# Shaping a minibinder against a bacterial carrier domain

The starting design is an 80-residue minibinder that finds no settled position on its target, a bacterial carrier domain-containing protein. Every structure and binding outcome here is computed, and none is measured.

Target sequence: MDYLTNNLGVEIADIDDETPLFSSGLLDSFTMVDVIMFIEQEGGIKLNPTEVNLDNLDSVSKILRFVESRDG

Starting design: NPVAGIAPLIAFLVDLVRRLQRIKGEPGAERRRERVLDQLADFMEDMSPEEQRAVFRAFERVSPSFVRLLEERVAERAAQ

Predicted complex (target, then binder):
């Protein structure tokens, strides 16, 4: 959990954990691939195709909540 | 609609493939393409045949060469 925050923290100076990341255009689709790979690598999980959506991934809080629900 | 659950993923991946086409020939473009291919093949292992067909159909109009690469990657992983 802290890793996601720390890795995003360098670029989070202007955003909070509720800021839309991808729907707003703040981060691009290549960054989403990196985030997915990081989640799978560090979380020890594999995202199903139906889980790759903005409801799960479009903010720091959504990402953290999603990872915790899968691991937890 | 039997593929409605992956429609957001398909839309995202079509945009991603279009972006890969725009950066073709730039430094790092091939590495990014390989990462996208690996991730997509990984997702397709969990898709039904109908869902896989929807993905291939969406990509045919955007990048037929990418469809070929994806088919090869999926076949390689199945042979492992």
């Amino acid at each position: 959990m802290d890793y996601l925050t720390n890795n995003l923290g360098v670029e989070i100076a202007d955003i909070d954990d509720e800021t839309p990341l991808f729907s707003s255009g703040l981060l691009d689709s290549f960054t989403m691939v990196d985030v997915i790979m990081f989640i799978e690598q560090e979380g020890g999980i594999k995202l199903n195709p139906t889980e790759v959506n903005l409801d799960n991934l479009d903010s720091v809080s959504k990402i953290l909540r999603f990872v915790e629900s899968r691991d937890g | 609609n039997p593929v409605a659950g992956i429609a957001p993923l398909i839309a995202f991946l079509v945009d991603l493939v279009r972006r890969l086409q725009r950066i073709k020939g730039e430094p790092g473009a091939e590495r990014r393409r390989e990462r996208v291919l690996d991730q997509l093949a990984d997702f397709m292992e969990d898709m039904s045949p109908e869902e896989q067909r929807a993905v291939f159909r969406a990509f045919e109009r955007v990048s037929p060469s990418f469809v070929r690469l994806l088919e090869e990657r999926v076949a390689e992983r199945a042979a492992q």

Each step mutates the working design, the best binder so far, and is judged against it.

## Arg33Leu, Leu40Thr and Phe56Tyr

None of these binder residues has a reliable contact to begin with. What follows from Arg33Leu and Leu40Thr in helix 2, with Phe56Tyr in helix 3?

Predicted binding is stronger, and all three enter the working design. The binder now takes a defined position, yet none of the new side chains steadily touches the target, so direct contacts do not explain the gain.

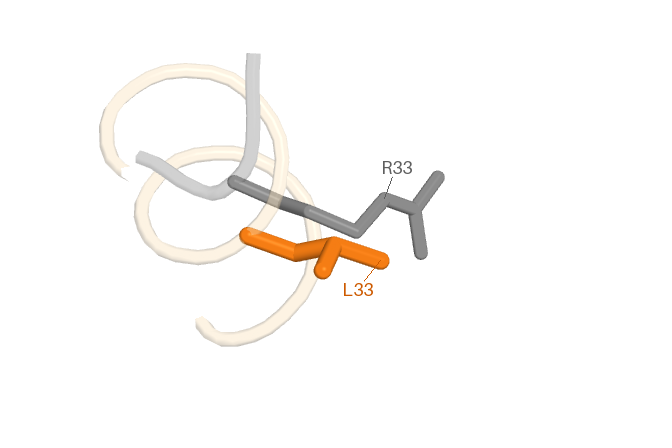
Arg33Leu, with the old side chain gray and the new orange; target residues, blue in other close-ups, are too distant to appear. Only one of the repeated predictions is pictured each time, with dashes for its possible hydrogen bonds; the text follows the consensus of the predictions, so the two can differ.

## Ile23Val and Asp42Met

Ile23 in helix 1 rests on target Phe30. Asp42 in helix 2 pairs with target Lys46 but lies near the like-charged target Glu40. Are Ile23Val and Asp42Met a good trade?

The pair is predicted to be harmful and is dropped. The binder's placement becomes uncertain, perhaps because a shorter side chain at Phe30 and a lost salt bridge outweigh any relief from repulsion.

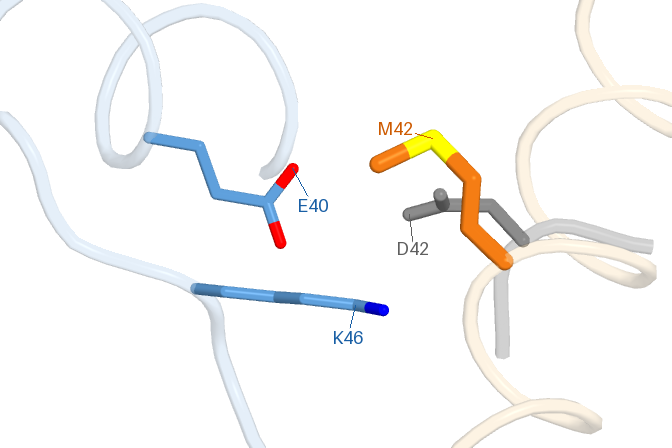
Asp42Met beside target Glu40 and Lys46.

## Gly5Ser, Arg35Trp and Phe43Tyr

The binder's loop residue Gly5 grazes target Thr50. In helix 2, Arg35 forms a salt bridge with target Asp34, and Phe43 lies against target Ile36 and Val52. How do Gly5Ser, Arg35Trp and Phe43Tyr fare?

The variant is a far poorer predicted binder, with no dependable pose, and is discarded. Losing the charge pair or pushing a hydroxyl into a nonpolar patch could be responsible.

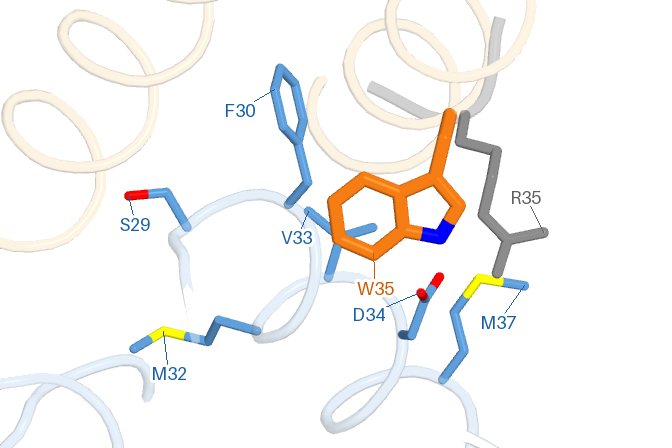
Arg35Trp overlaid on the earlier pose, near target Phe30, Asp34 and Met37.

## Gly5Ser, Lys24Gly and Arg32Val

Gly5Ser returns with Lys24Gly, at a loop position without a steady partner, and Arg32Val. Binder Arg32 lies against target Phe30 and pairs with target Asp34. What does the combination do?

Predicted binding is much weaker, and the working design stands. No clear pose survives. Valine has neither arginine's reach nor its charge, a plausible cause, though either loop mutation may contribute.

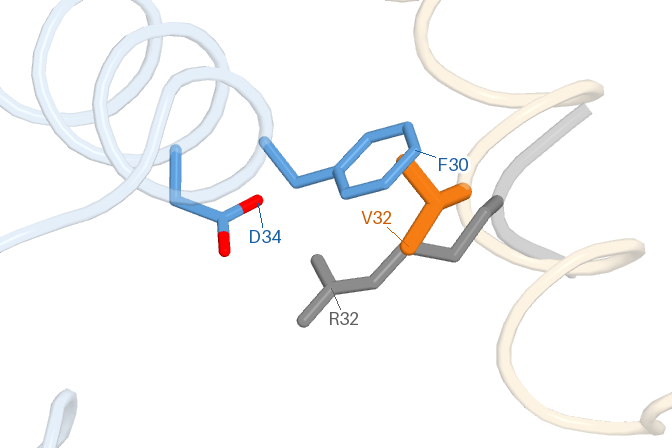
Arg32Val overlaid on the earlier pose, with target Phe30 and Asp34.

## Phe12Trp

Phe12 in helix 1 touches target Ser29 and Met32. Does the larger ring of Phe12Trp make a difference?

It is predicted to be harmless but no advance, so phenylalanine stays. Tryptophan hydrogen-bonds to the backbone of target Ser29 and meets target Met32, Val33, Ile36 and Val52, while binder Phe43 gains target Pro49. Extra contacts need not mean stronger predicted binding.

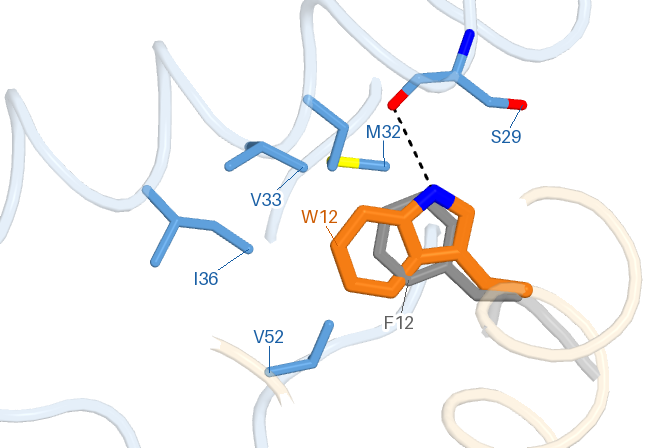
Phe12Trp among target Ser29, Met32, Val33, Ile36 and Val52.

## Pro8Ile

Pro8, early in helix 1, sits against target Asn53. What happens when Pro8Ile exchanges its ring for a branched chain?

This mutation alone is predicted to be severely damaging and is rejected. The binder no longer docks reliably. Proline restricts the backbone, so it may shape the start of the helix in a way isoleucine cannot.

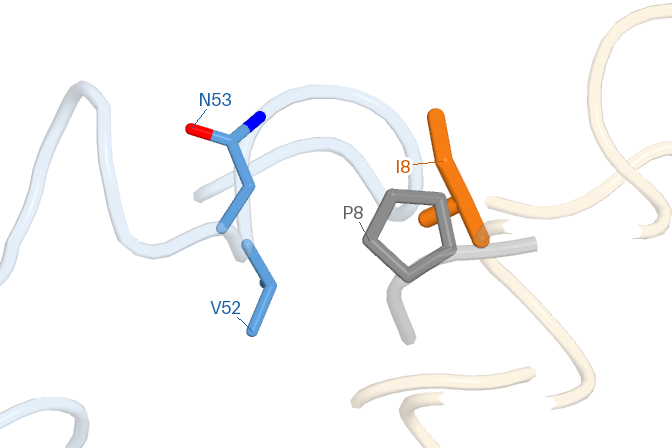
Pro8Ile overlaid on the earlier pose, by target Val52 and Asn53.

## Leu20Glu, Arg35Gln and Glu45Gln

Binder Leu20 contacts target Phe30, while binder Arg35 and Glu45 pair with target Asp34 and Lys46, respectively. Where does redistributing charge through Leu20Glu, Arg35Gln and Glu45Gln lead?

It leads to a much poorer predicted binder, which lacks a settled position and is set aside. A carboxylate beside an aromatic ring and the removal of salt bridges are both likely costs, and this step cannot separate them.

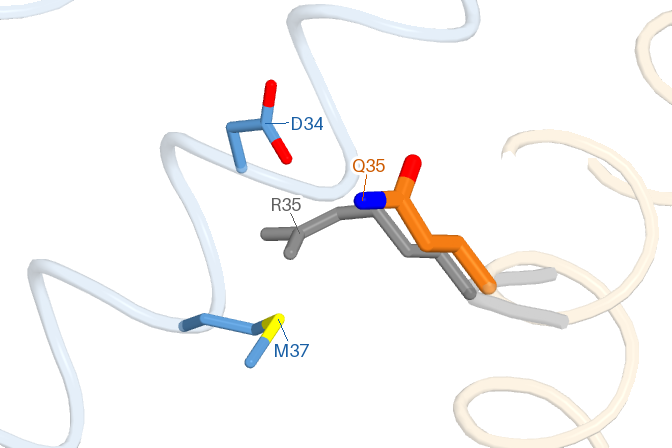
Arg35Gln overlaid on the earlier pose, with target Asp34 and Met37.

## Arg19Leu, Leu20Phe and Arg35Tyr

Arg19 and Leu20 in helix 1 both lean on target Phe30, and binder Arg35 pairs with target Asp34. How does the target respond to Arg19Leu, Leu20Phe and Arg35Tyr?

The set is predicted to be very harmful and is not kept. Docking becomes uncertain. The added ring may crowd Phe30, and tyrosine offers Asp34 no positive charge.

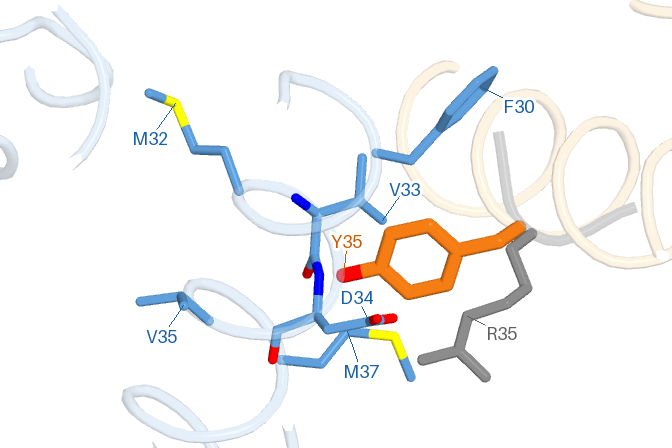
Arg35Tyr overlaid on the earlier pose, near target Phe30, Asp34 and Met37.

## Asp15Val, Leu16His and Glu45Asn

In helix 1, Asp15 hydrogen-bonds to target Ser29, and Leu16 nestles among target Ser29, Phe30 and Val33. Binder Glu45 pairs with target Lys46. What comes of Asp15Val, Leu16His and Glu45Asn?

Predicted binding is far weaker, leaving the working design unchanged. The pose is lost, possibly because each site loses its matching chemistry: valine's side chain cannot hydrogen-bond, histidine is more polar than leucine, and asparagine is uncharged.

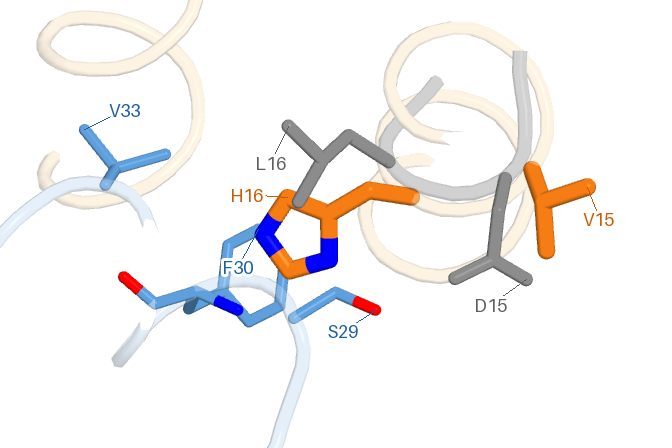
Leu16His and Asp15Val overlaid on the earlier pose, with target Ser29, Phe30 and Val33.

## Phe12Ile

Phe12Ile takes away the binder's aromatic ring next to target Ser29 and Met32. Does the ring matter?

The mutation is predicted to be tolerated, with about the same result, and is not adopted. Isoleucine keeps only the Met32 contact. Taken with tryptophan, this suggests that the position accepts hydrophobic side chains of quite different sizes.

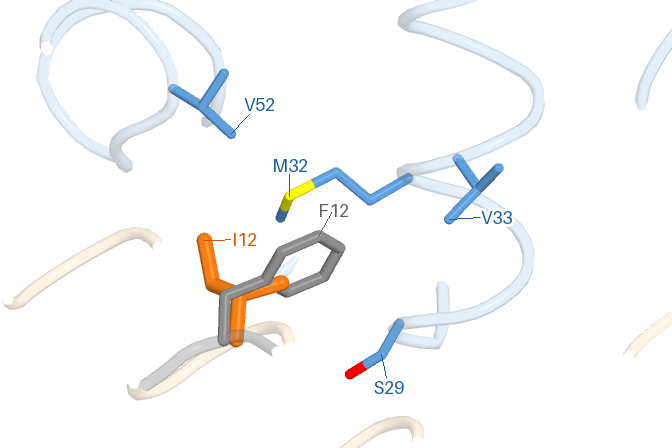
Phe12Ile with target Ser29, Met32, Val33 and Val52.

## Leu16Asn and Arg32Glu

Binder Leu16 touches target Ser29, Phe30 and Val33, and binder Arg32 engages target Phe30 and Asp34. What should we expect from Leu16Asn with Arg32Glu?

Together they are predicted to be highly damaging, and neither is retained. The binder has no reliable placement. Asparagine probably suits the nonpolar patch poorly, while glutamate would face the negative Asp34 with a like charge.

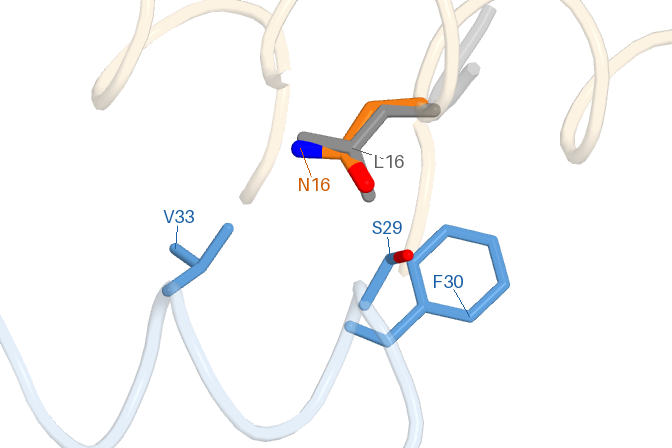
Leu16Asn overlaid on the earlier pose, with target Ser29, Phe30 and Val33.

## Arg35Lys and Phe59Leu

Binder Arg35 pairs with target Asp34, whereas Phe59 in helix 3 has no lasting target contact. Do Arg35Lys and Phe59Leu shift the balance?

They are predicted to be helpful, and both join the working design. Lysine preserves the salt bridge, Leu59 stays off the interface, and binder Phe12 gains contact with target Ile36 and Val52. The helices may settle a little differently, through either mutation or both.

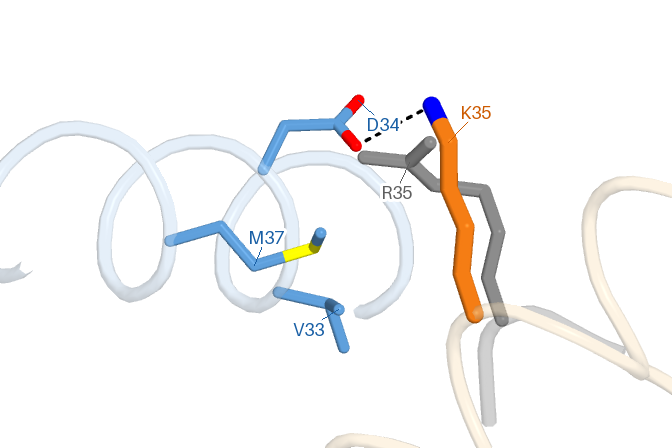
Arg35Lys beside target Val33, Asp34 and Met37.

## Gln39Met

Gln39 in helix 2 only brushes target Val33, Ile36, Met37 and Glu40. What does Gln39Met do here?

It gives a better predicted binder and is carried forward. Methionine settles against Val33, and binder Phe43 trades target Ile36 for target Leu47 and Pro49. Meanwhile binder Phe12 loses target Val33, and binder Asp42 loses its salt bridge to target Lys46. A flexible nonpolar chain probably suits this largely hydrophobic surface better than an amide does.

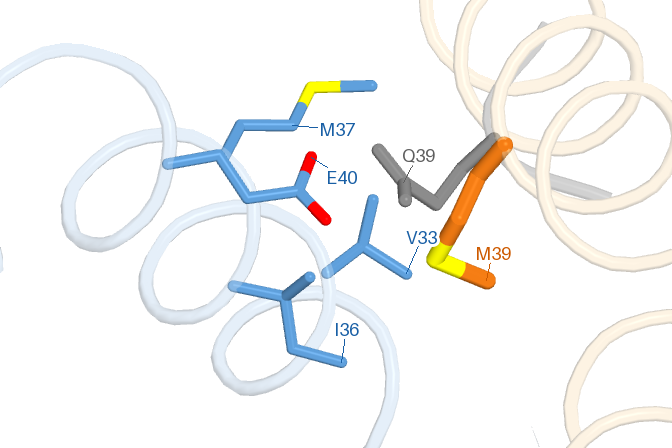
Gln39Met among target Val33, Ile36, Met37 and Glu40.

## Asn1Ser, Asp38Asn and Phe43Leu

The binder's terminal Asn1 and helix 2 residue Asp38 have no steady partners, while its Phe43 now meets target Leu47, Pro49 and Val52. How do Asn1Ser, Asp38Asn and Phe43Leu turn out?

The trio is predicted to be advantageous and passes into the working design. Leucine keeps Pro49 and Val52, and the other two still make no stable contact. Leucine may fit more easily, or shedding a negative charge may help near an acidic target; no single mutation can take the credit.

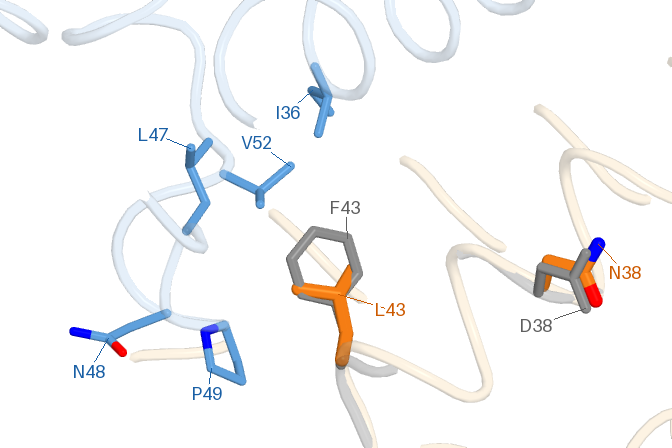
Phe43Leu and Asp38Asn, with target Ile36, Leu47, Pro49 and Val52.

## Phe12His and Lys35Asn

Binder Phe12 now touches target Ser29, Met32 and Val52. Binder Lys35 pairs with target Asp34 and lies along target Met37. What is the effect of Phe12His with Lys35Asn?

Predicted binding is weaker, so both are dropped. Histidine keeps Ser29 and Met32 but loses Val52, and asparagine keeps only Met37. Binder Arg19 also loses its hydrogen bond to Ser29, and binder Arg32 its salt bridge to Asp34. Since position 12 has accepted other replacements, the lost charge pairing is the likelier cause, though histidine's polarity may count too.

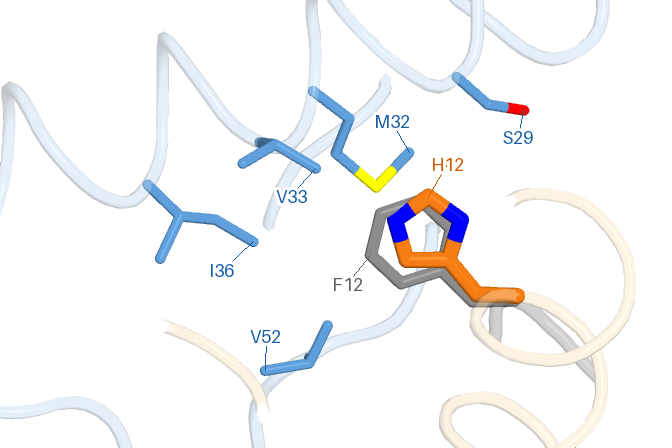
Phe12His among target Ser29, Met32, Val33, Ile36 and Val52.

## Ile6Arg, Leu9Phe and Met47Ile

The binder's loop residues Ile6 and Met47 gather with Leu9 of helix 1 around target Pro49, and Leu9 also reaches target Val52. How does this cluster take Ile6Arg, Leu9Phe and Met47Ile?

The result is a far poorer predicted binder and is discarded. Phe9 and Ile47 still touch Pro49, but Arg6 has no steady partner and Phe9 misses Val52. Binder Pro8 and Asp46 lose target Asn53 and Pro49, respectively. Binder Asp42 regains its salt bridge to target Lys46 but nears the like-charged target Glu40. Disturbed nonpolar packing is a reasonable explanation.

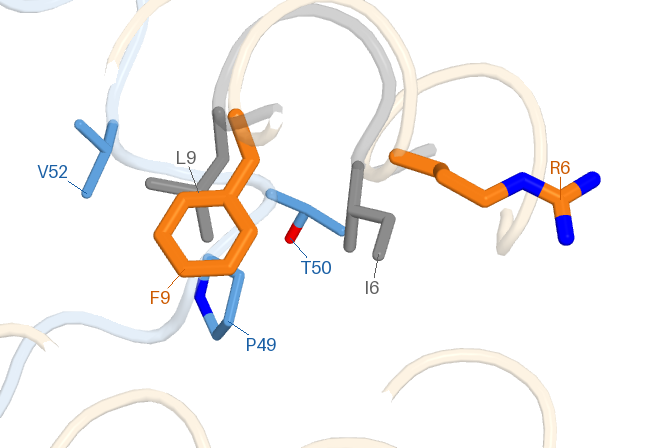
Leu9Phe and Ile6Arg beside target Pro49, Thr50 and Val52.

## Leu9Ile

Binder Leu9 spans target Pro49 and Val52. Leu9Ile keeps its size and moves the branch point. Does the interface notice?

The mutation is predicted to be very harmful, and leucine stays. Isoleucine holds only Val52, while binder Pro8 loses target Asn53 and binder Leu43 loses target Val52. Phenylalanine also fails to span both partners, so leucine's shape seems to matter beyond its hydrophobicity.

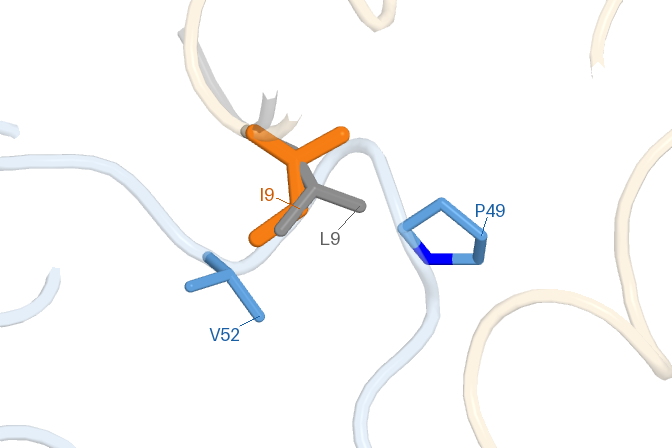
Leu9Ile with target Pro49 and Val52.

## The resulting design

The best design overall carries Asn1Ser, Arg33Leu, Arg35Lys, Asp38Asn, Gln39Met, Leu40Thr, Phe43Leu, Phe56Tyr and Phe59Leu. It is a far better predicted binder than the start, with a confidently modelled interface.

Final design: SPVAGIAPLIAFLVDLVRRLQRIKGEPGAERRLEKVLNMTADLMEDMSPEEQRAVYRALERVSPSFVRLLEERVAERAAQ

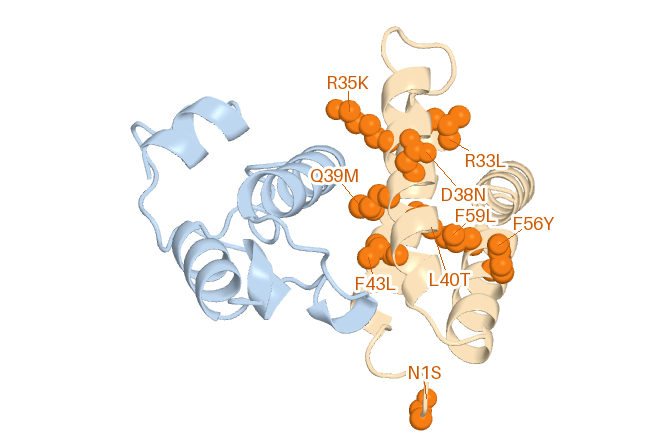
The final complex, with the target pale blue, the binder pale orange and side chains that differ from the start as orange spheres.

## What this target wants

The predictions favor nonpolar cover over two target patches. Binder Leu16, Leu20, Ile23 and Val36 surround target Phe30, helped by the long chains of binder Arg19 and Arg32, with binder Met39 on the neighboring target Val33. Binder Ile6, Leu9, Leu43 and Met47 cover the patch at target Pro49 and Val52. Single mutations give the clearest preferences: proline at binder position 8, leucine at 9 and methionine at 39, while 12 accepts phenylalanine, tryptophan or isoleucine.

Around these patches, the predictions favor complementary polar groups: positive binder residues at 32 and 35 for target Asp34, acidic ones at 45 and 46 for target Lys46, and hydrogen-bonding ones at 15 and 19 for target Ser29. They argue against isoleucine at 8 or 9 and, less directly because those mutations come in groups, against polar side chains at 16 or 20 and removal of the positive charges facing target Asp34.